# Fitting a nanobody to the R26–E28 strand of KhpA

The nanobody covered a polar patch on KhpA, an RNA-binding protein from an Acidobacteriota bacterium. A strand carrying R26 and E28 ran through the middle, with H41 on a neighbouring strand. Around it lay R8, D23, S24 and P44 in helical segments, and V42 and D43 in a loop.

Target sequence: MSLDGRMRAFLESVVRALVEKPDSARVEVLDGRRATRFLLHVDPEDRGQVIGKEGLTIRALRTLVEISAHRHRRRFEVEIPD

Starting nanobody: QVQLAETGGGLVQPGGARTLSCAASESIVSKYLMGWYRQAPGKPRELVAEIFPSGSTNYGDSLKGRFTISRDNAANTVNLQMNNLAPEDTALYYCNAGRFGERRTLKYWGQGTQVTVSS

Residues are numbered sequentially along each chain, without an antibody scheme. Initially, the nanobody held target R26 with a hydrogen bond from framework Y37 and a salt bridge from E50 in CDR2. Further along CDR2, F52 lay across target R26, E28 and H41, while S54 and S56 hydrogen-bonded to E28. CDR3 reached the target's D23, S24, H41 and D43.

Every structure and outcome here came from a computational prediction, and none was measured at the bench.

## Round 1: N58H

N58H, in CDR2, increased predicted affinity. The asparagine had simply rested against target R8, whereas histidine kept that packing and added a hydrogen bond. A neutral imidazole can accept a bond from arginine while offering it a flat ring, which may explain the gain. This variant became the working design.

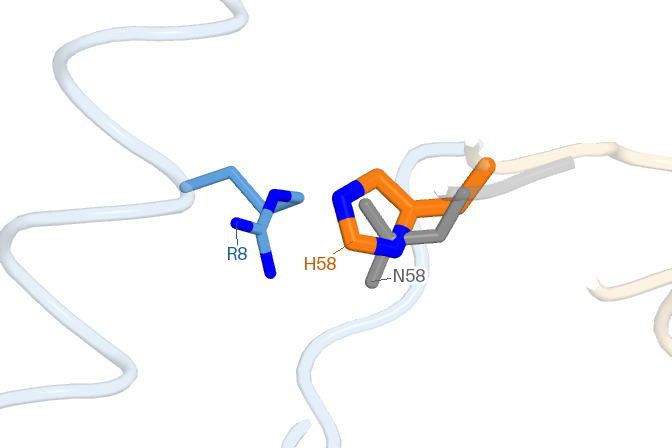
N58H beside target R8, with the old side chain in gray, the new one in orange and target residues in blue. Dashes in these pictures mark polar contacts in a single prediction; the description keeps to bonds found in a majority of the models.

## Round 2: K31I, H58T, T105S

Together, K31I, H58T and T105S produced a large predicted loss. Binder position 31, in CDR1, had no stable partner in either form. T58 still touched target R8 but gave up the hydrogen bond, while S105 in CDR3 remained bonded to target D43 and added a backbone bond. Binder E50 also came close to target E12, so charge repulsion may have contributed.

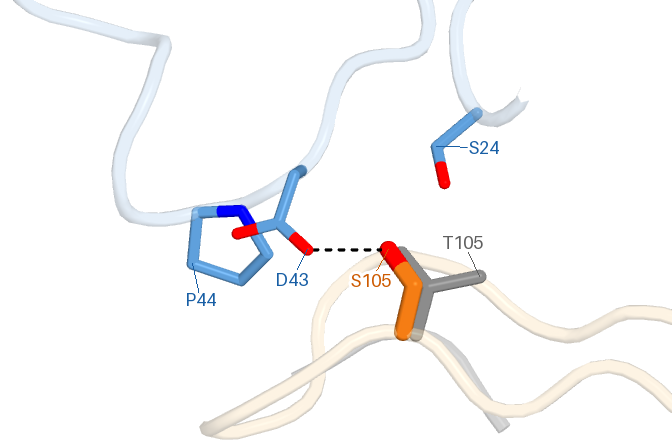
T105S with target S24, D43 and P44.

## Round 3: R103S

The calculation disfavored R103S in CDR3. The arginine had only grazed target P44, and the serine made a backbone hydrogen bond to target K21. However, binder T105 lost its bond to target D43, suggesting that the loop had traded a useful contact for a poorer one.

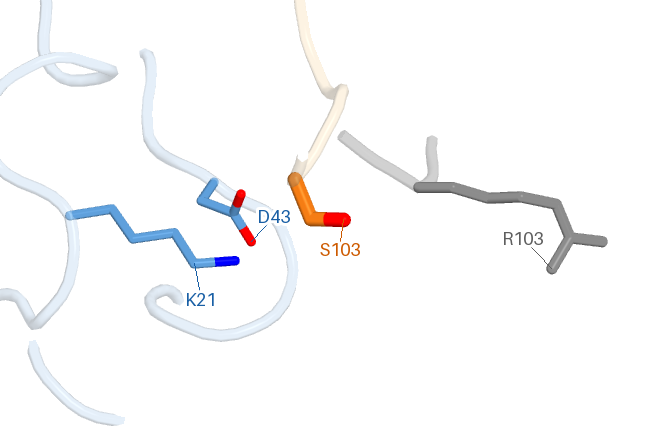
R103S with target K21 and D43, the old binder superimposed on the new pose.

## Round 4: F52R, S56F, H58W

The CDR2 combination F52R, S56F and H58W underperformed badly in silico. It could not be placed reliably, so its contacts were unknown. Arginine replaced a ring that had lain against the positively charged target R26, and bulky aromatics replaced the hydrogen-bond partners of target E28 and R8. Any of these could have spoiled the fit.

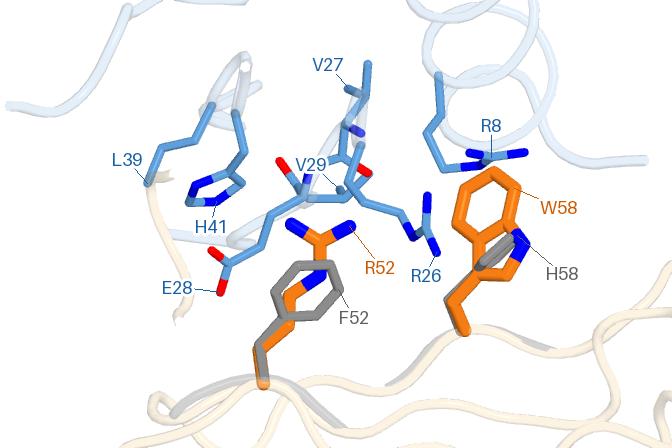
F52R and H58W overlaid on the earlier pose, near target R8, R26, E28 and H41.

## Round 5: H58T

On its own, H58T was predicted to be deleterious. The short, branched threonine stayed against target R8 without reproducing the histidine's hydrogen bond. The loss was smaller than in round 2, implying that the other mutations there had added to the cost.

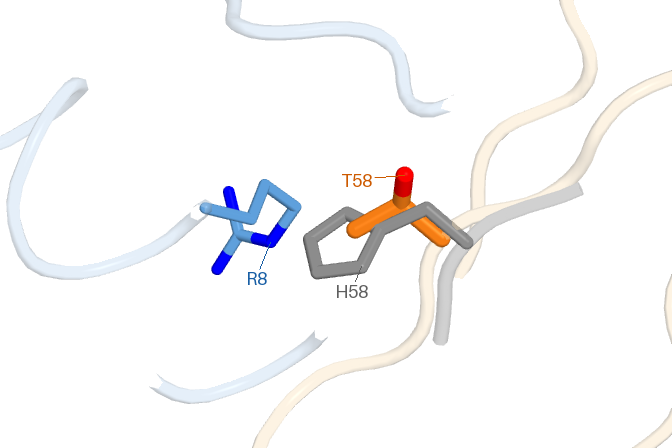
H58T next to target R8.

## Round 6: H58N, G98I, R103S

H58N, G98I and R103S gave a predicted gain, and all were carried forward. The restored N58 now hydrogen-bonded to target R8, as histidine had. In CDR3, I98 brushed target R26 where glycine had made no lasting contact, and S103 stayed at the edge of target P44. Binder S56 moved its hydrogen bond from target E28 to the V29 backbone, and binder K107 settled against target S24.

R103S alone had been disfavored, and asparagine had trailed histidine, so G98I was a plausible contributor, perhaps by stiffening CDR3. It was never tested alone.

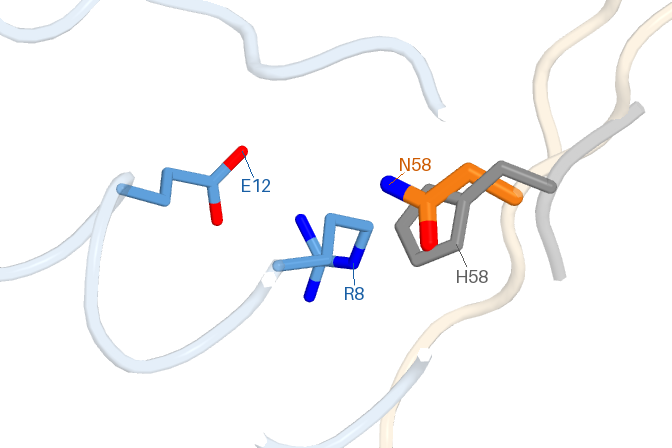
H58N with target R8 and E12.

## Round 7: F52L, S103D, R104Q

Predicted affinity fell sharply with F52L, S103D and R104Q, and no trustworthy pose emerged. Binder residues 103 and 104 had only skimmed target P44, while F52 had spanned the centre of the patch. Leucine is hydrophobic but lacks a flat face for target R26 and H41, making it a natural suspect. The other mutations also made CDR3 more negative near an acidic stretch of the target.

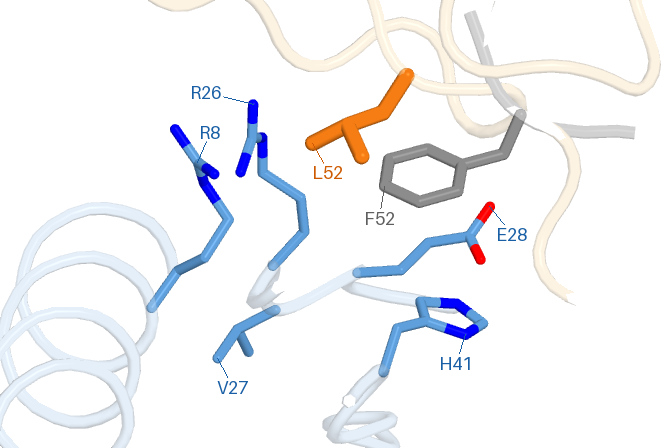
F52L among target R26, E28 and H41.

## Round 8: E102R

E102R in CDR3 was predicted to be neutral and was not kept. Both side chains made only glancing contact with target P44. Tolerance of a full charge reversal suggested that this position mostly faced solvent.

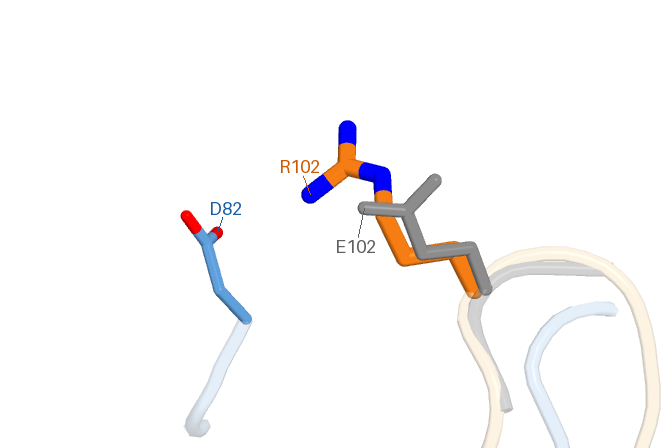
E102R with target D82.

## Round 9: F52R, S54R, K107R

F52R, S54R and K107R were strongly disfavored by the calculation, which found no convincing binding mode. The binder gave up the F52 ring, the serine bonded to target E28 and the lysine bonded to target S24. Arginines might seem to suit E28, but they probably needed more room than was available and would have brought positive charge near target R26.

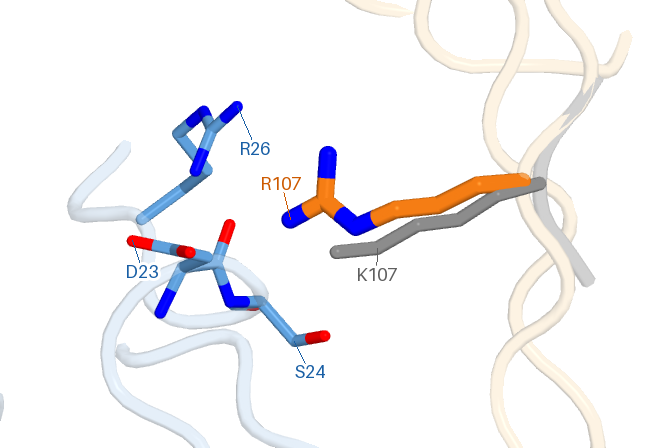
K107R overlaid on the earlier pose, with target D23, S24 and R26.

## Round 10: S56I, E102Q, T105Y

A large predicted loss followed S56I, E102Q and T105Y. The pose was too uncertain to show new contacts. Previously, binder S56 had bonded to the target's V29 backbone, and binder T105 to target D43. Isoleucine has no hydroxyl and tyrosine holds one much farther out, so these seemed likelier causes than the change at the tolerant position 102.

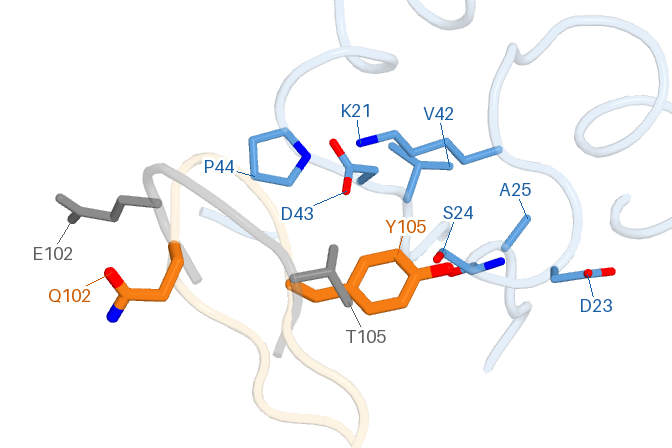
T105Y and E102Q overlaid on the earlier pose, near target S24, D43 and P44.

## Round 11: K31M

K31M left predicted affinity essentially unchanged, and the working design retained lysine. Neither CDR1 side chain engaged the target consistently. Binder N58 lost its hydrogen bond to target R8 at no evident cost, so that bond appeared dispensable in this background.

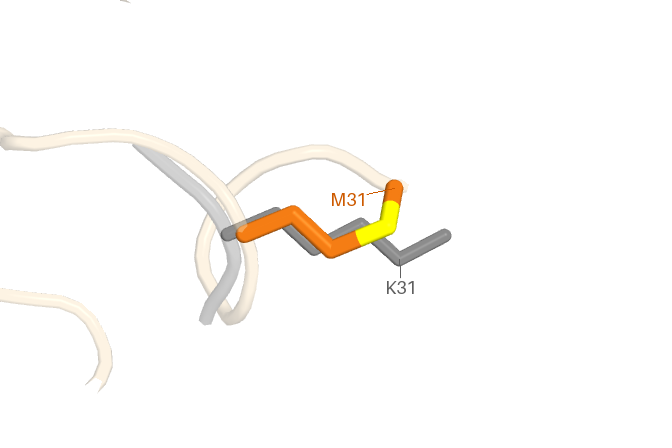
K31M, with no target residue near enough to draw.

## Round 12: F100I, S103L, R104V

The CDR3 mutations F100I, S103L and R104V were predicted to be highly deleterious. F100 had covered target S24, V42 and H41, but isoleucine reached only H41. Binder positions 103 and 104 remained marginal to target P44, so their new hydrophobic groups found little to cover. The shrunken footprint at 100 offered the simplest explanation, though it was not isolated.

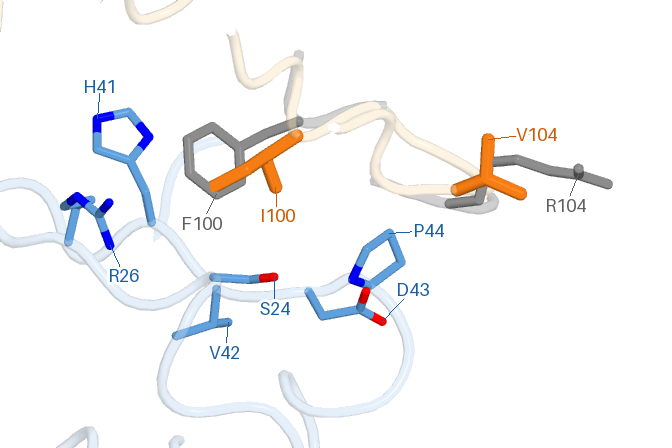
F100I and R104V with target S24, H41, V42 and P44.

## Round 13: P53S

P53S performed on a par with the working design in silico and was set aside. Although it sat between F52 and S54 in CDR2, this position made no persistent target contact as either residue. Binder F100 slipped off target S24 without an apparent penalty.

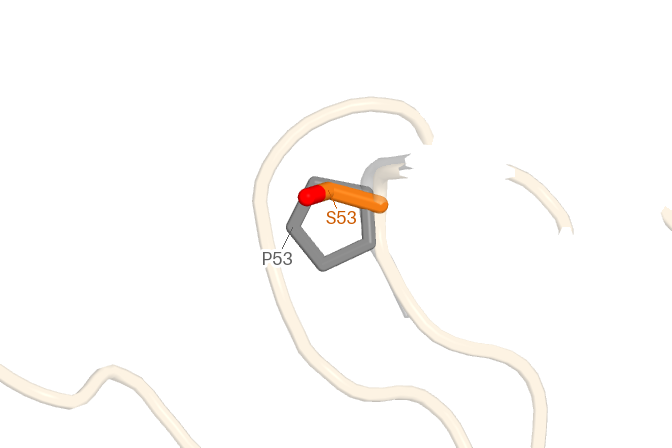
P53S, with no target residue within drawing range.

## Round 14: S56K, G101Y, K107N

Predicted affinity decreased steeply with S56K, G101Y and K107N, and the complex could not be modelled with confidence. A long lysine replaced the serine tucked against target E28 and V29, and a shorter asparagine replaced the lysine reaching target S24. Binder G101 had hardly touched target P44, but its flexibility may have mattered to the loop. These effects could not be separated.

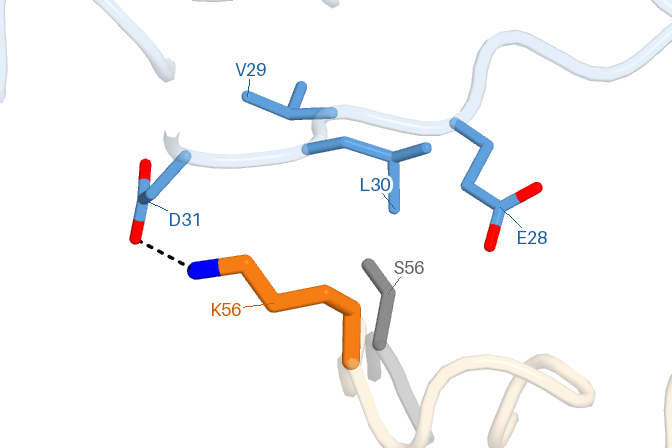
S56K alongside target E28, V29, L30 and D31.

## Round 15: I28P, P53S, F100Y

The variant with I28P, P53S and F100Y outperformed the working design in silico and replaced it. Binder positions 28, in CDR1, and 53 had no stable target contacts before or after. Y100 preserved the ring's packing against target S24, H41 and V42 and added a hydrogen bond to the S24 backbone, while binder N58 lost its bond to target R8. The new hydroxyl was an attractive explanation, but an indirect effect of the proline changes remained possible.

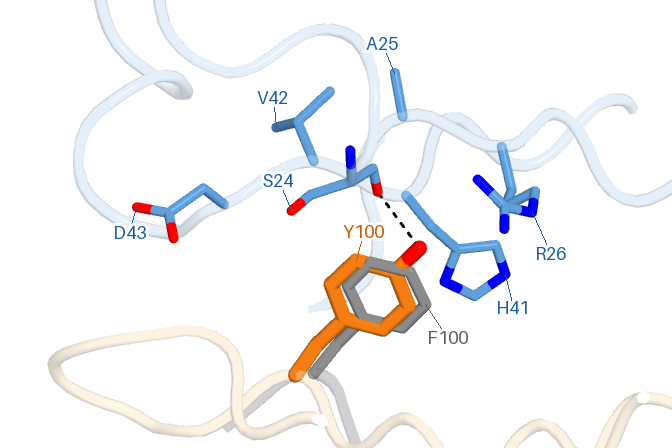
F100Y among target S24, H41 and V42.

## Round 16: N58I

The calculation was indifferent to N58I, so asparagine stayed. Isoleucine leaned on target R8 much as asparagine had. Binder E50 gained packing against target R26, and binder S56 lost it against target E28. In this setting, a nonpolar contact at position 58 seemed sufficient.

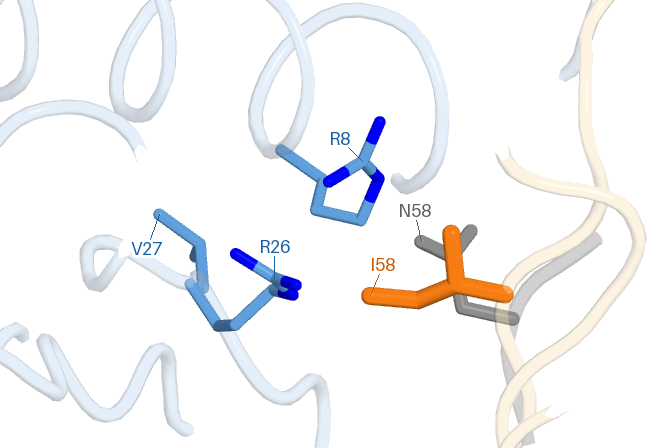
N58I with target R8, R26 and V27.

## Round 17: S54T, Y100P, S103R

S54T, Y100P and S103R brought a heavy predicted loss. T54 kept the bond to target E28 and also touched L30, while R103 stayed peripheral. P100 abandoned the tyrosine's contacts with target S24, H41 and V42, merely skirting P44. Binder K107 lost its bond to the target's D23 backbone, and binder S56 switched its bond from V29 to E28. Proline probably did much of the harm by removing the aromatic ring and constraining the loop.

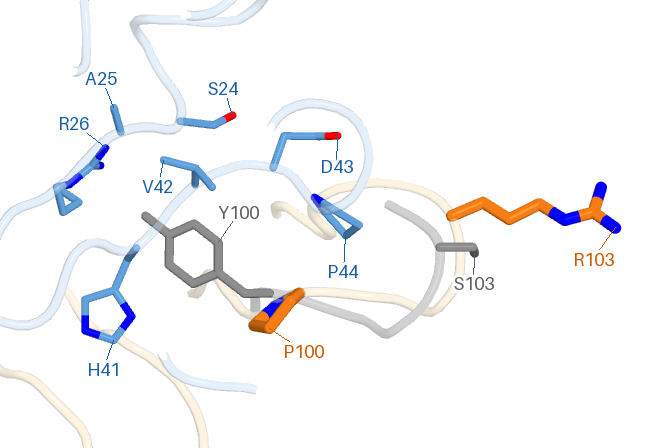
Y100P and S103R with target S24, H41, V42, D43 and P44.

## Round 18: L33A, S54G, S103T

L33A, S54G and S103T underperformed by a wide margin in silico. Alanine lost the CDR1 leucine's packing against target R26, glycine lost the serine's bond to target E28, and T103 remained marginal. Binder K107 loosened its hold on target D23 and S24, and binder S56 again switched from V29 to E28. A regained bond from binder N58 to target R8 apparently could not offset the thinner coverage of the central strand.

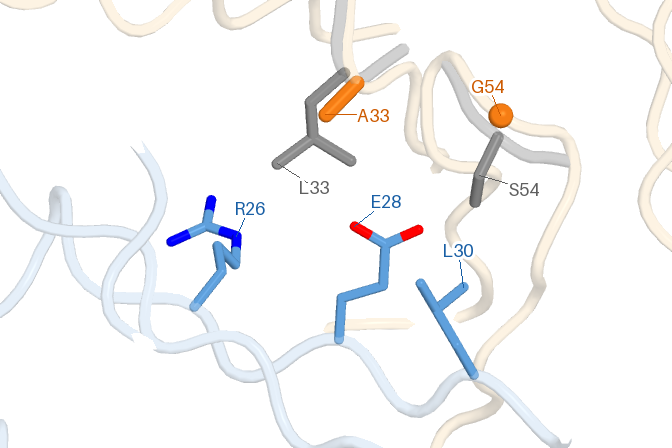
S54G and L33A with target R26, E28 and L30.

## Round 19: Y100F, E102R, S103R

Y100F, E102R and S103R were predicted to be neutral together and were not adopted. Phenylalanine lost the bond to the target's S24 backbone, but still covered S24, H41 and V42 and also reached R26. Both new arginines only brushed target P44. Unless they masked a loss, the ring at binder position 100 mattered more than its hydroxyl.

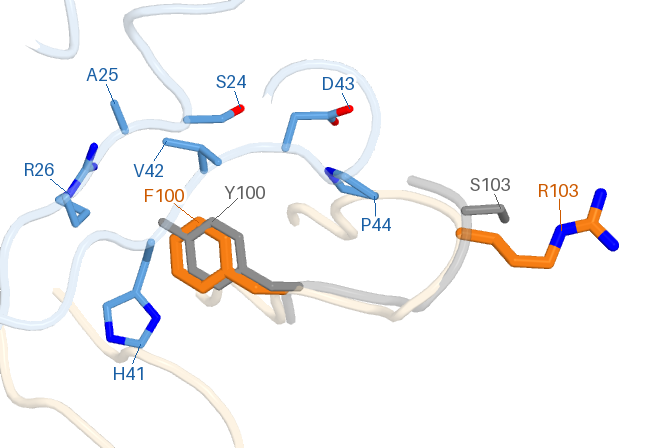
Y100F and S103R with target S24, R26, H41, V42 and P44.

## The final design and what the target asks for

The best design was the one from round 15, which the calculation strongly favored over the start. It carried I28P, P53S, G98I, F100Y and R103S.

Final nanobody: QVQLAETGGGLVQPGGARTLSCAASESPVSKYLMGWYRQAPGKPRELVAEIFSSGSTNYGDSLKGRFTISRDNAANTVNLQMNNLAPEDTALYYCNAIRYGESRTLKYWGQGTQVTVSS

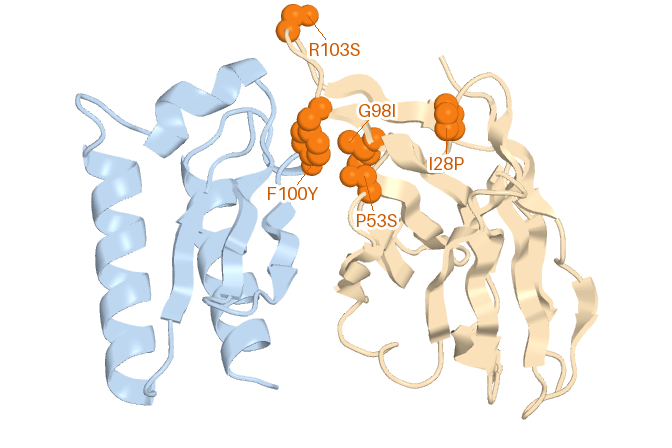
The final complex, with the target in pale blue, the nanobody in pale orange and side chains that differ from the start as orange spheres.

The predictions favored a binder that surrounded target R26, using an acid at 50, a hydrogen-bonding tyrosine at 37 and hydrophobic packing from L33 and F52. Aromatic rings appeared to carry the centre of the interface: F52 over target R26, E28 and H41, and tyrosine or phenylalanine at 100 over target S24, H41 and V42. Small hydroxyl side chains at binder 54 and 56 suited target E28 and the V29 backbone. In CDR3, T105 held target D43, and the long K107 reached target D23 and S24.

Binder positions 31, 53 and 102 tolerated the single mutations tried, while the preference at 58, opposite target R8, seemed to depend on its surroundings. The calculation disfavored combinations that removed either aromatic ring, put bulky residues at 54, 56 or 105, or trimmed the side chains facing target R26 and E28. Because those mutations came in groups, the evidence was firmer for preserving the whole arrangement than for any one residue in it.